# A minibinder for a REP-associated tyrosine transposase

We begin on a largely hydrophobic stretch of β-sheet, with an exposed strand edge and a helix alongside. This is the surface our 68-residue minibinder covers on a REP-associated tyrosine transposase from Gammaproteobacteria.

Here is the target, possibly one domain of the protein: MQYRRNYVKGGTYFFTVNLLDRNKSLLVEHIDLLRESIRFVKSQRPFYIDAWVVLPDHLHAVLILPDDDVDYSSRWREIKKRFSKSLPKT

And here is the starting binder: QKYYVWFERENTKAVIELLAEIIAKESKSPEMKEAEKEIKEAVKKGESEPEVLKAFRKFLNIYVEELQ

Predicted complex (target, then binder):
């Protein structure tokens, strides 16, 4: 996954996250795995989610990060890692 | 299902407006801009969260069709 960020007011961040592979439906086809991956990372490194919009090959997210841990790069890296590991192998 | 949308806190009209604005800017289609305008007007007029969400679902339907 690659992501693009736009800073919003007051520690709120907007992200667009794209799949890197050729399968344009993976996010929607495996939405339960994606939600599980997000939930796990949230439990390890807290953040609030104002909104998720999940399309077949990309997503948009509005996150609020705690003042003492604003490392969104690590959070996305872990979400990607868990999602990729949970996908069925060919 | 062509897309999923969810909010972990109460649905906020401001969050929907922000999402529509950013997404429509990337698309630039006339249909997307009109749907965004409908959302912005609903928020400005103080429409209920269900009404704003309804407008957002119309917007997302257009967006998904354009991605295909």
């Amino acid at each position: 996954m690659q992501y693009r960020r736009n800073y919003v007011k007051g520690g709120t961040y907007f992200f667009t996250v794209n799949l890197l592979d050729r399968n344009k439906s993976l996010l929607v086809e495996h939405i339960d795995l994606l939600r599980e991956s997000i939930r796990f990372v949230k439990s390890q490194r807290p953040f609030y989610i104002d909104a998720w919009v999940v399309l077949p090959d990309h997503l948009h997210a509005v996150l609020i990060l705690p003042d003492d841990d604003v490392d969104y790069s690590s959070r996305w890296r872990e979400i990607k890692k868990r999602f990729s590991k949970s996908l069925p192998k060919t | 299902q062509k897309y999923y949308v969810w909010f972990e806190r109460e649905n906020t009209k401001a969050v929907i407006e922000l999402l529509a604005e950013i997404i429509a800017k990337e698309s630039k289609s006339p249909e997307m801009k009109e749907a965004e305008k409908e959302i912005k007007e609903a928020v400005k007029k103080g429409e209920s969260e269900p009404e704003v969400l309804k407008a957002f679902r119309k917007f997302l339907n257009i967006y998904v069709e354009e991605l295909q």

The binder's first strand pairs with target Trp52 and Val54, while its first and third helices rest on the sheet. Every structure is modelled, and every statement about binding is a prediction from those models, not a measurement.

## Lys2Ile + Tyr4Phe + Arg9Ile + Leu60Trp

Under these replacements, predicted interaction with the target is strongly disfavoured relative to the start. The mutant finds no reliable placement, so we cannot read its contacts. In the start, binder Lys2 only grazes the target, Tyr4 lies against target Val28 and Ile31, and Arg9 forms a salt bridge with target Asp50. Binder Leu60 rests on target Val53, where tryptophan may be too bulky, but we cannot single out a cause.

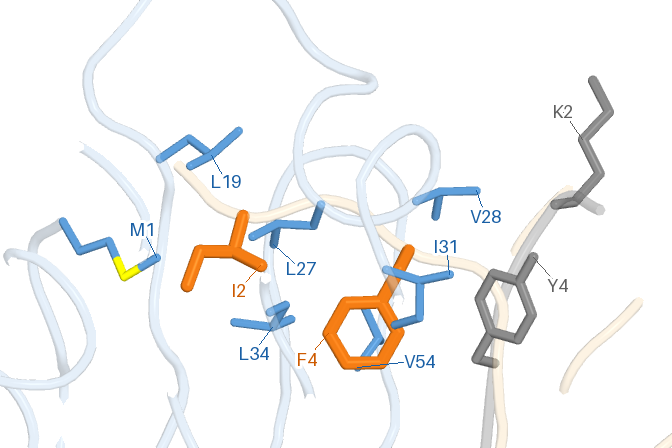
Tyr4Phe + Lys2Ile laid onto the starting pose near target Val28, Ile31 and Val54, with old side chains gray, new ones orange and target residues blue. Only one of the repeated predictions is pictured each time, with dashes for its possible hydrogen bonds; only those that persist from model to model count as bonds in the text.

## Tyr3Trp

Against the target, this mutant is predicted to perform about on par with the running best, still the start. Either ring on this binder loop merely brushes target Val28, Val54 and Leu55, so the extra surface apparently goes unused. We keep tyrosine.

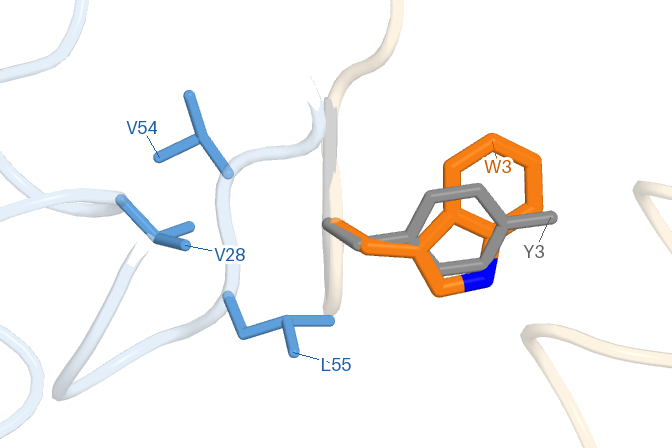
Tyr3Trp beside target Val28, Val54 and Leu55.

## Trp6Tyr + Phe7Tyr + Arg9Met + Glu26Leu

As a result of these replacements, predicted affinity decreases. In the binder's strand, Tyr6 loses tryptophan's contact with target Ile38 and Val54, while Tyr7 stays on target Ala51. Binder Met9 and Leu26 give up salt bridges to target Asp50 and Arg4 for packing on Asp50 and Phe14. Losing charge pairs may hurt, but the effects are entangled.

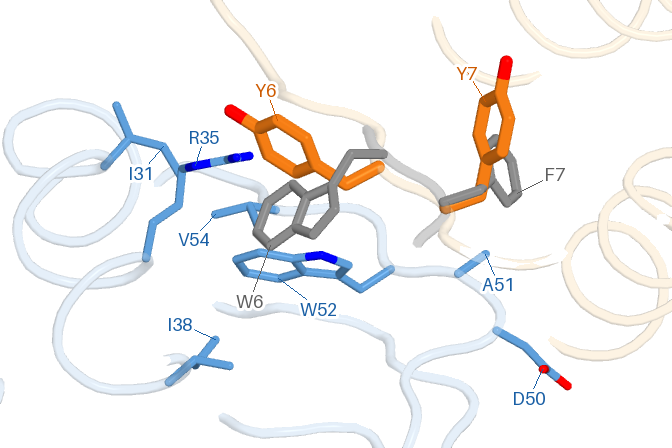
Trp6Tyr + Phe7Tyr with target Ile31, Arg35, Ile38, Ala51 and Trp52.

## Tyr3Leu + Tyr4Asp + Phe7Ile + Ile22Ala

After these replacements, the computed affinity is lower. Binder Asp4 gains a salt bridge to target Arg35 and a hydrogen bond to Trp52, but leaves Val28. Nearby, binder Trp6 loses target Ile31, Arg35 and Val54. Binder Leu3 remains peripheral, and the smaller Ile7 and Ala22 still touch target Ala51 and Phe14. Perhaps the new polar bonds cannot repay the reduced packing.

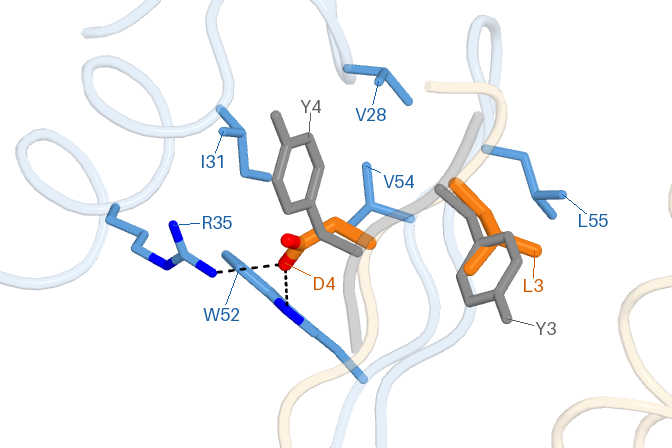
Tyr4Asp + Tyr3Leu with target Val28, Ile31, Arg35, Trp52 and Leu55.

## Tyr4Leu

Consider Tyr4Leu alone. Relative to the running best, predicted affinity is lowered. Leucine keeps the backbone hydrogen bond to target Val54 and the contact with Ile31, but no longer reaches Val28. Whether that loss causes the drop is uncertain.

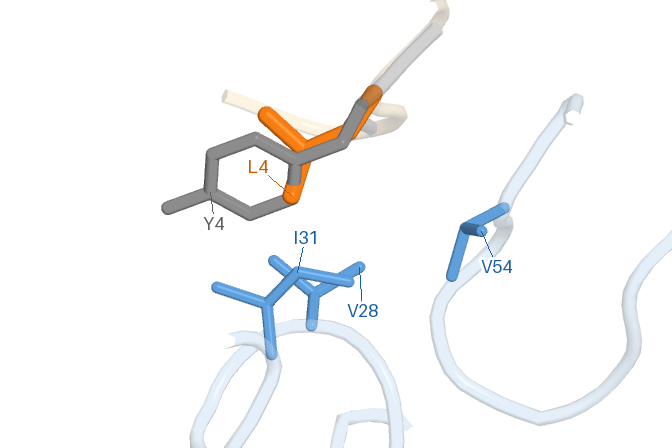
Tyr4Leu against target Val28, Ile31 and Val54.

## Leu19Ile

Under Leu19Ile, predicted interaction is favoured, and this mutant becomes the running best. From the binder's first helix, both isomers nestle against target Phe14, Val53 and Val62. Branching closer to the backbone may fit this hydrophobic patch more snugly. Binder Glu8 also gains a backbone hydrogen bond to target Asp50, though that appears in weaker mutants too.

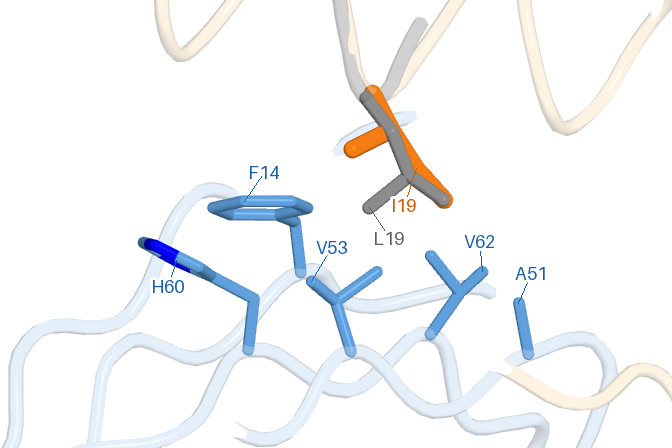
Leu19Ile among target Phe14, Val53 and Val62.

## Phe7His

Against the target, this mutant is predicted to perform far worse than the running best. Histidine still sits on target Ala51, and binder Glu8 gains a backbone bond to target Ile49, so the contacts do not explain the fall. Plausibly, a polar ring is costly to bury against alanine's methyl group.

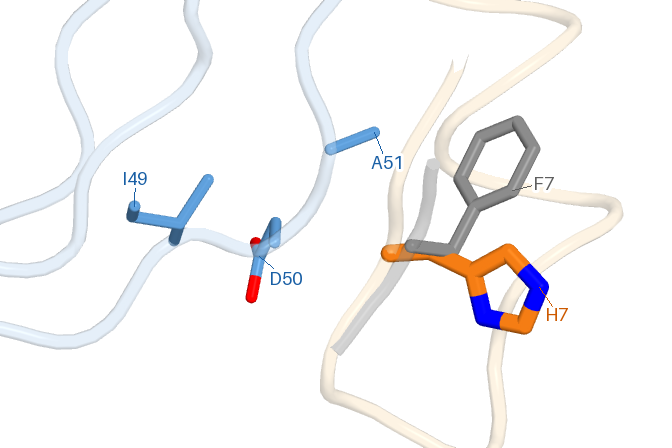
Phe7His beside target Ile49, Asp50 and Ala51.

## Ile23Met

As a result of Ile23Met, predicted affinity decreases. Both side chains reach from the binder's first helix to target His60. With the partner unchanged, we can only suggest that flexible methionine fits less well than compact isoleucine.

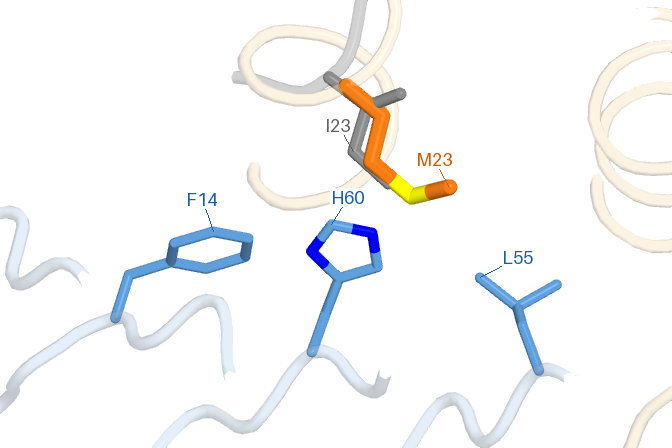
Ile23Met near target Phe14, Leu55 and His60.

## Glu8Ile + Leu18Val + Ile22Val + Val64Ile

After these replacements, the computed affinity is much lower. In the binder's loop, Ile8 retains target Ile49 and the backbone bond to Asp50, but cannot make glutamate's salt bridge with Lys42. Binder Val18 and Val22 offer less hydrophobic surface to target Val8 and Phe14, while binder Ile64 now reaches target Leu55. The lost charge and the shorter side chains could each contribute.

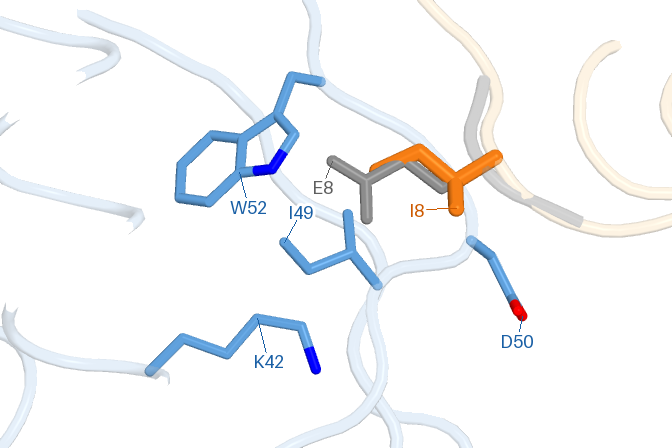
Glu8Ile with target Lys42, Ile49 and Asp50.

## Tyr63Gln

Consider Tyr63Gln, in the binder's third helix. Relative to the running best, predicted affinity is lowered. Glutamine still touches target Leu55 and hydrogen-bonds to His58 and His60. The same partners are evidently not enough, and the broad, rigid ring may cover Leu55 better.

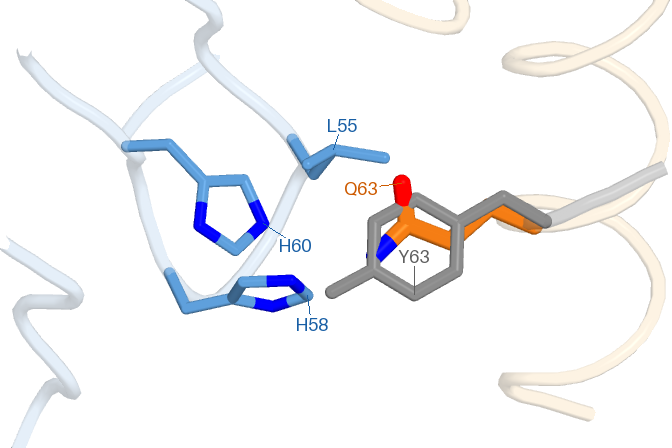
Tyr63Gln with target Leu55, His58 and His60.

## Tyr4Arg

Under Tyr4Arg, predicted interaction is essentially unaffected, and we keep tyrosine. Arginine holds target Ile31 and the backbone bond to Val54 while letting go of Val28. Leucine does the same and fares worse, so losing Val28 cannot by itself explain that earlier result.

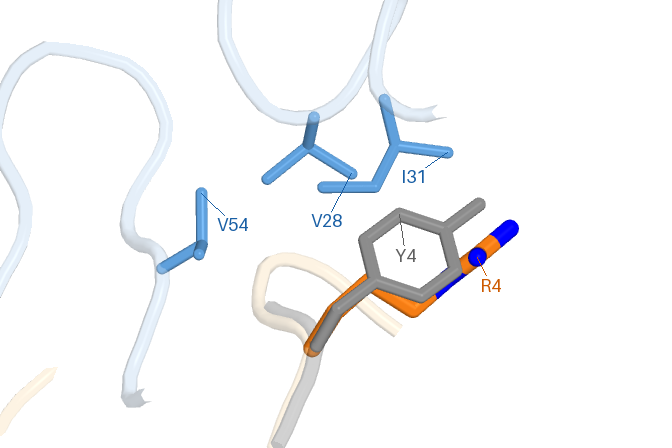
Tyr4Arg against target Val28, Ile31 and Val54.

## Tyr4Val + Val5Leu + Ile22Met + Tyr63Ile

Against the target, this mutant is predicted to perform roughly level with the running best, which stays. Binder Val4 preserves tyrosine's contacts, Leu5 settles onto target Val53, and Met22 adds target Asn6 to its contact with Phe14. Binder Ile63 keeps target Leu55 but cannot hydrogen-bond to the histidines. Gains and losses may cancel.

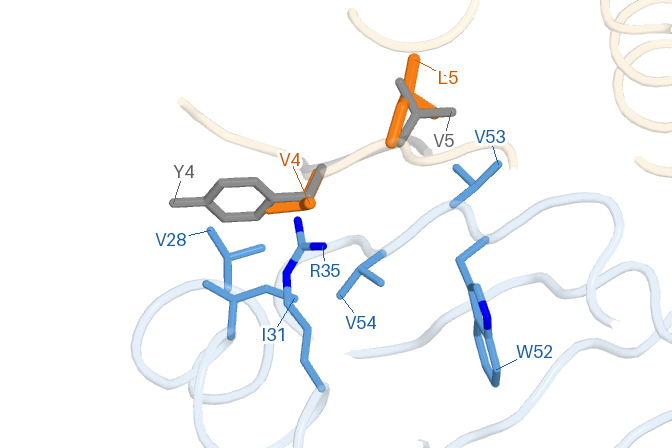
Tyr4Val + Val5Leu along target Val28, Ile31, Val53 and Val54.

## Phe7Tyr

As a result of Phe7Tyr alone, predicted affinity decreases. The ring remains on target Ala51, and its new hydroxyl finds no hydrogen-bond partner on the target. Together with histidine's result, this suggests that the site prefers a wholly nonpolar ring.

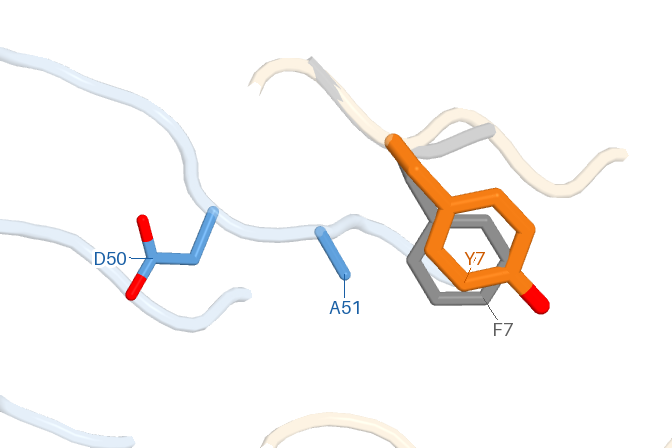
Phe7Tyr beside target Asp50 and Ala51.

## Trp6Phe

After Trp6Phe, the computed affinity is higher, and we carry it forward with Leu19Ile. Phenylalanine keeps target Ile31, Arg35 and Trp52, including the backbone bond to Trp52, but releases Val54. Meanwhile, binder Val15 gains target Ala51 and Val62. The smaller ring may let the first helix settle more closely on the sheet.

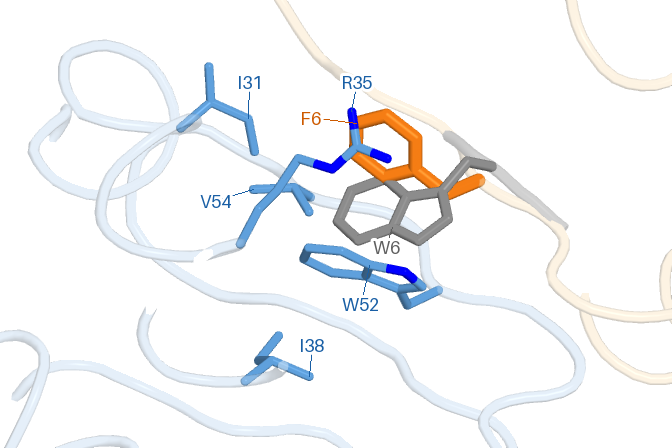
Trp6Phe among target Ile31, Arg35, Trp52 and Val54.

## Tyr3Val + Leu18Gly + Ile19Tyr + Leu60Trp

Consider these replacements together. Relative to the running best, predicted affinity is sharply lowered, and no trustworthy complex emerges. Binder position 3 is peripheral, but Gly18 removes the side chain covering target Val8 and Val62 and may loosen the helix. Binder Tyr19 and Trp60 could crowd target Val53. Leu60Trp also appears in the first mutant, which likewise lacks a reliable placement, making it a suspect but not a proven cause.

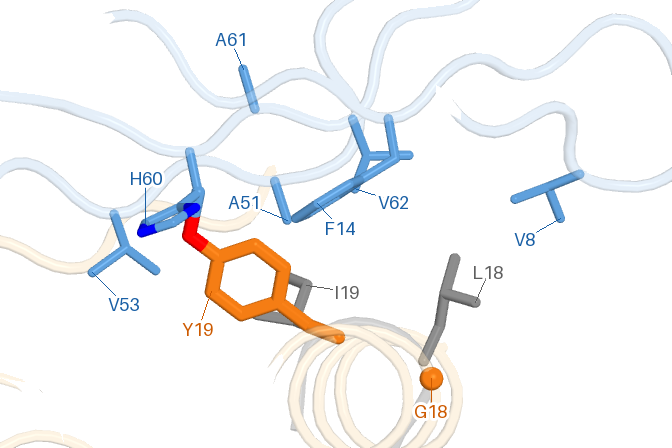
Ile19Tyr + Leu18Gly near target Val8, Phe14, Val53 and Val62.

## Phe6Trp + Glu8Lys + Leu18Ile + Val64His

Under these replacements, predicted interaction is favoured, giving a new running best. Tryptophan returns to binder position 6 with different neighbours, lying along target Ile49, Asp50, Ala51 and Trp52, away from Ile31 and Arg35. Binder Lys8 leaves target Lys42 and Ile49 and takes over the salt bridge to Asp50 from binder Arg9.

Binder Ile18 keeps target Val8 but loses Val62, binder Val15 loses its new contacts, and binder His64 reaches target Pro56. The rearranged strand edge may account for the gain, though no replacement is isolated.

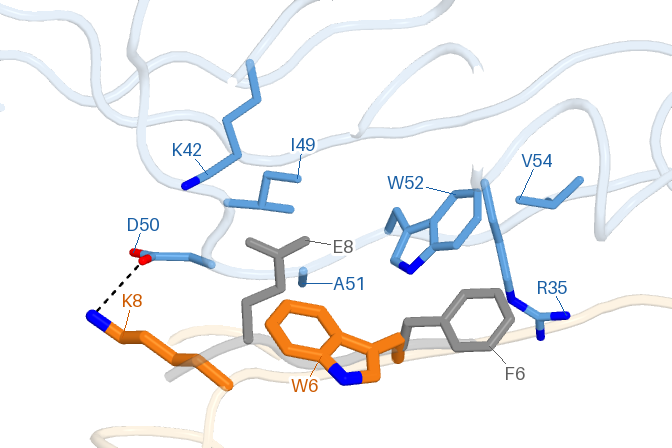
Phe6Trp + Glu8Lys with target Arg35, Lys42, Ile49, Asp50 and Trp52.

## What this target wants from a binder

That last mutant is the overall best, with a confidently modelled interface and far better predicted binding than the start. Its net replacements are Glu8Lys + Leu18Ile + Leu19Ile + Val64His.

Its sequence is: QKYYVWFKRENTKAVIEIIAEIIAKESKSPEMKEAEKEIKEAVKKGESEPEVLKAFRKFLNIYHEELQ

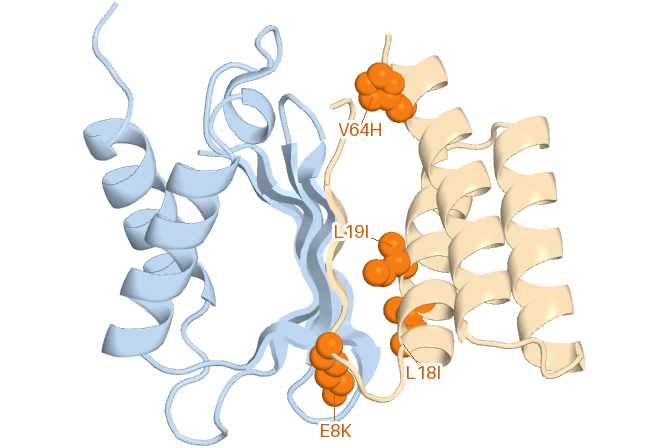
The final complex, with the target pale blue, the binder pale orange and side chains that differ from the start as orange spheres.

The predictions favour a strand whose backbone at binder positions 4, 6 and 8 pairs with target Val54, Trp52 and Asp50. Position 7 prefers phenylalanine. Position 6 suits phenylalanine or tryptophan, depending on its surroundings, and lysine at 8, in the best combination, complements target Asp50. Position 4 accepts tyrosine or arginine more readily than leucine.

On the sheet, they favour branched hydrophobic side chains at binder positions 18, 19, 22 and 23, with the clearest evidence for isoleucine at 19 and 23. Binder Tyr63 offers both packing and hydrogen bonds to the target's histidines, and the best design retains binder Glu26 opposite target Arg4.

They discourage polar rings at binder position 7, methionine at 23 and glutamine at 63. More tentatively, since the evidence comes from combinations, avoid shrinking positions 18 and 22 or placing bulky rings at 19 and 60, over target Val53.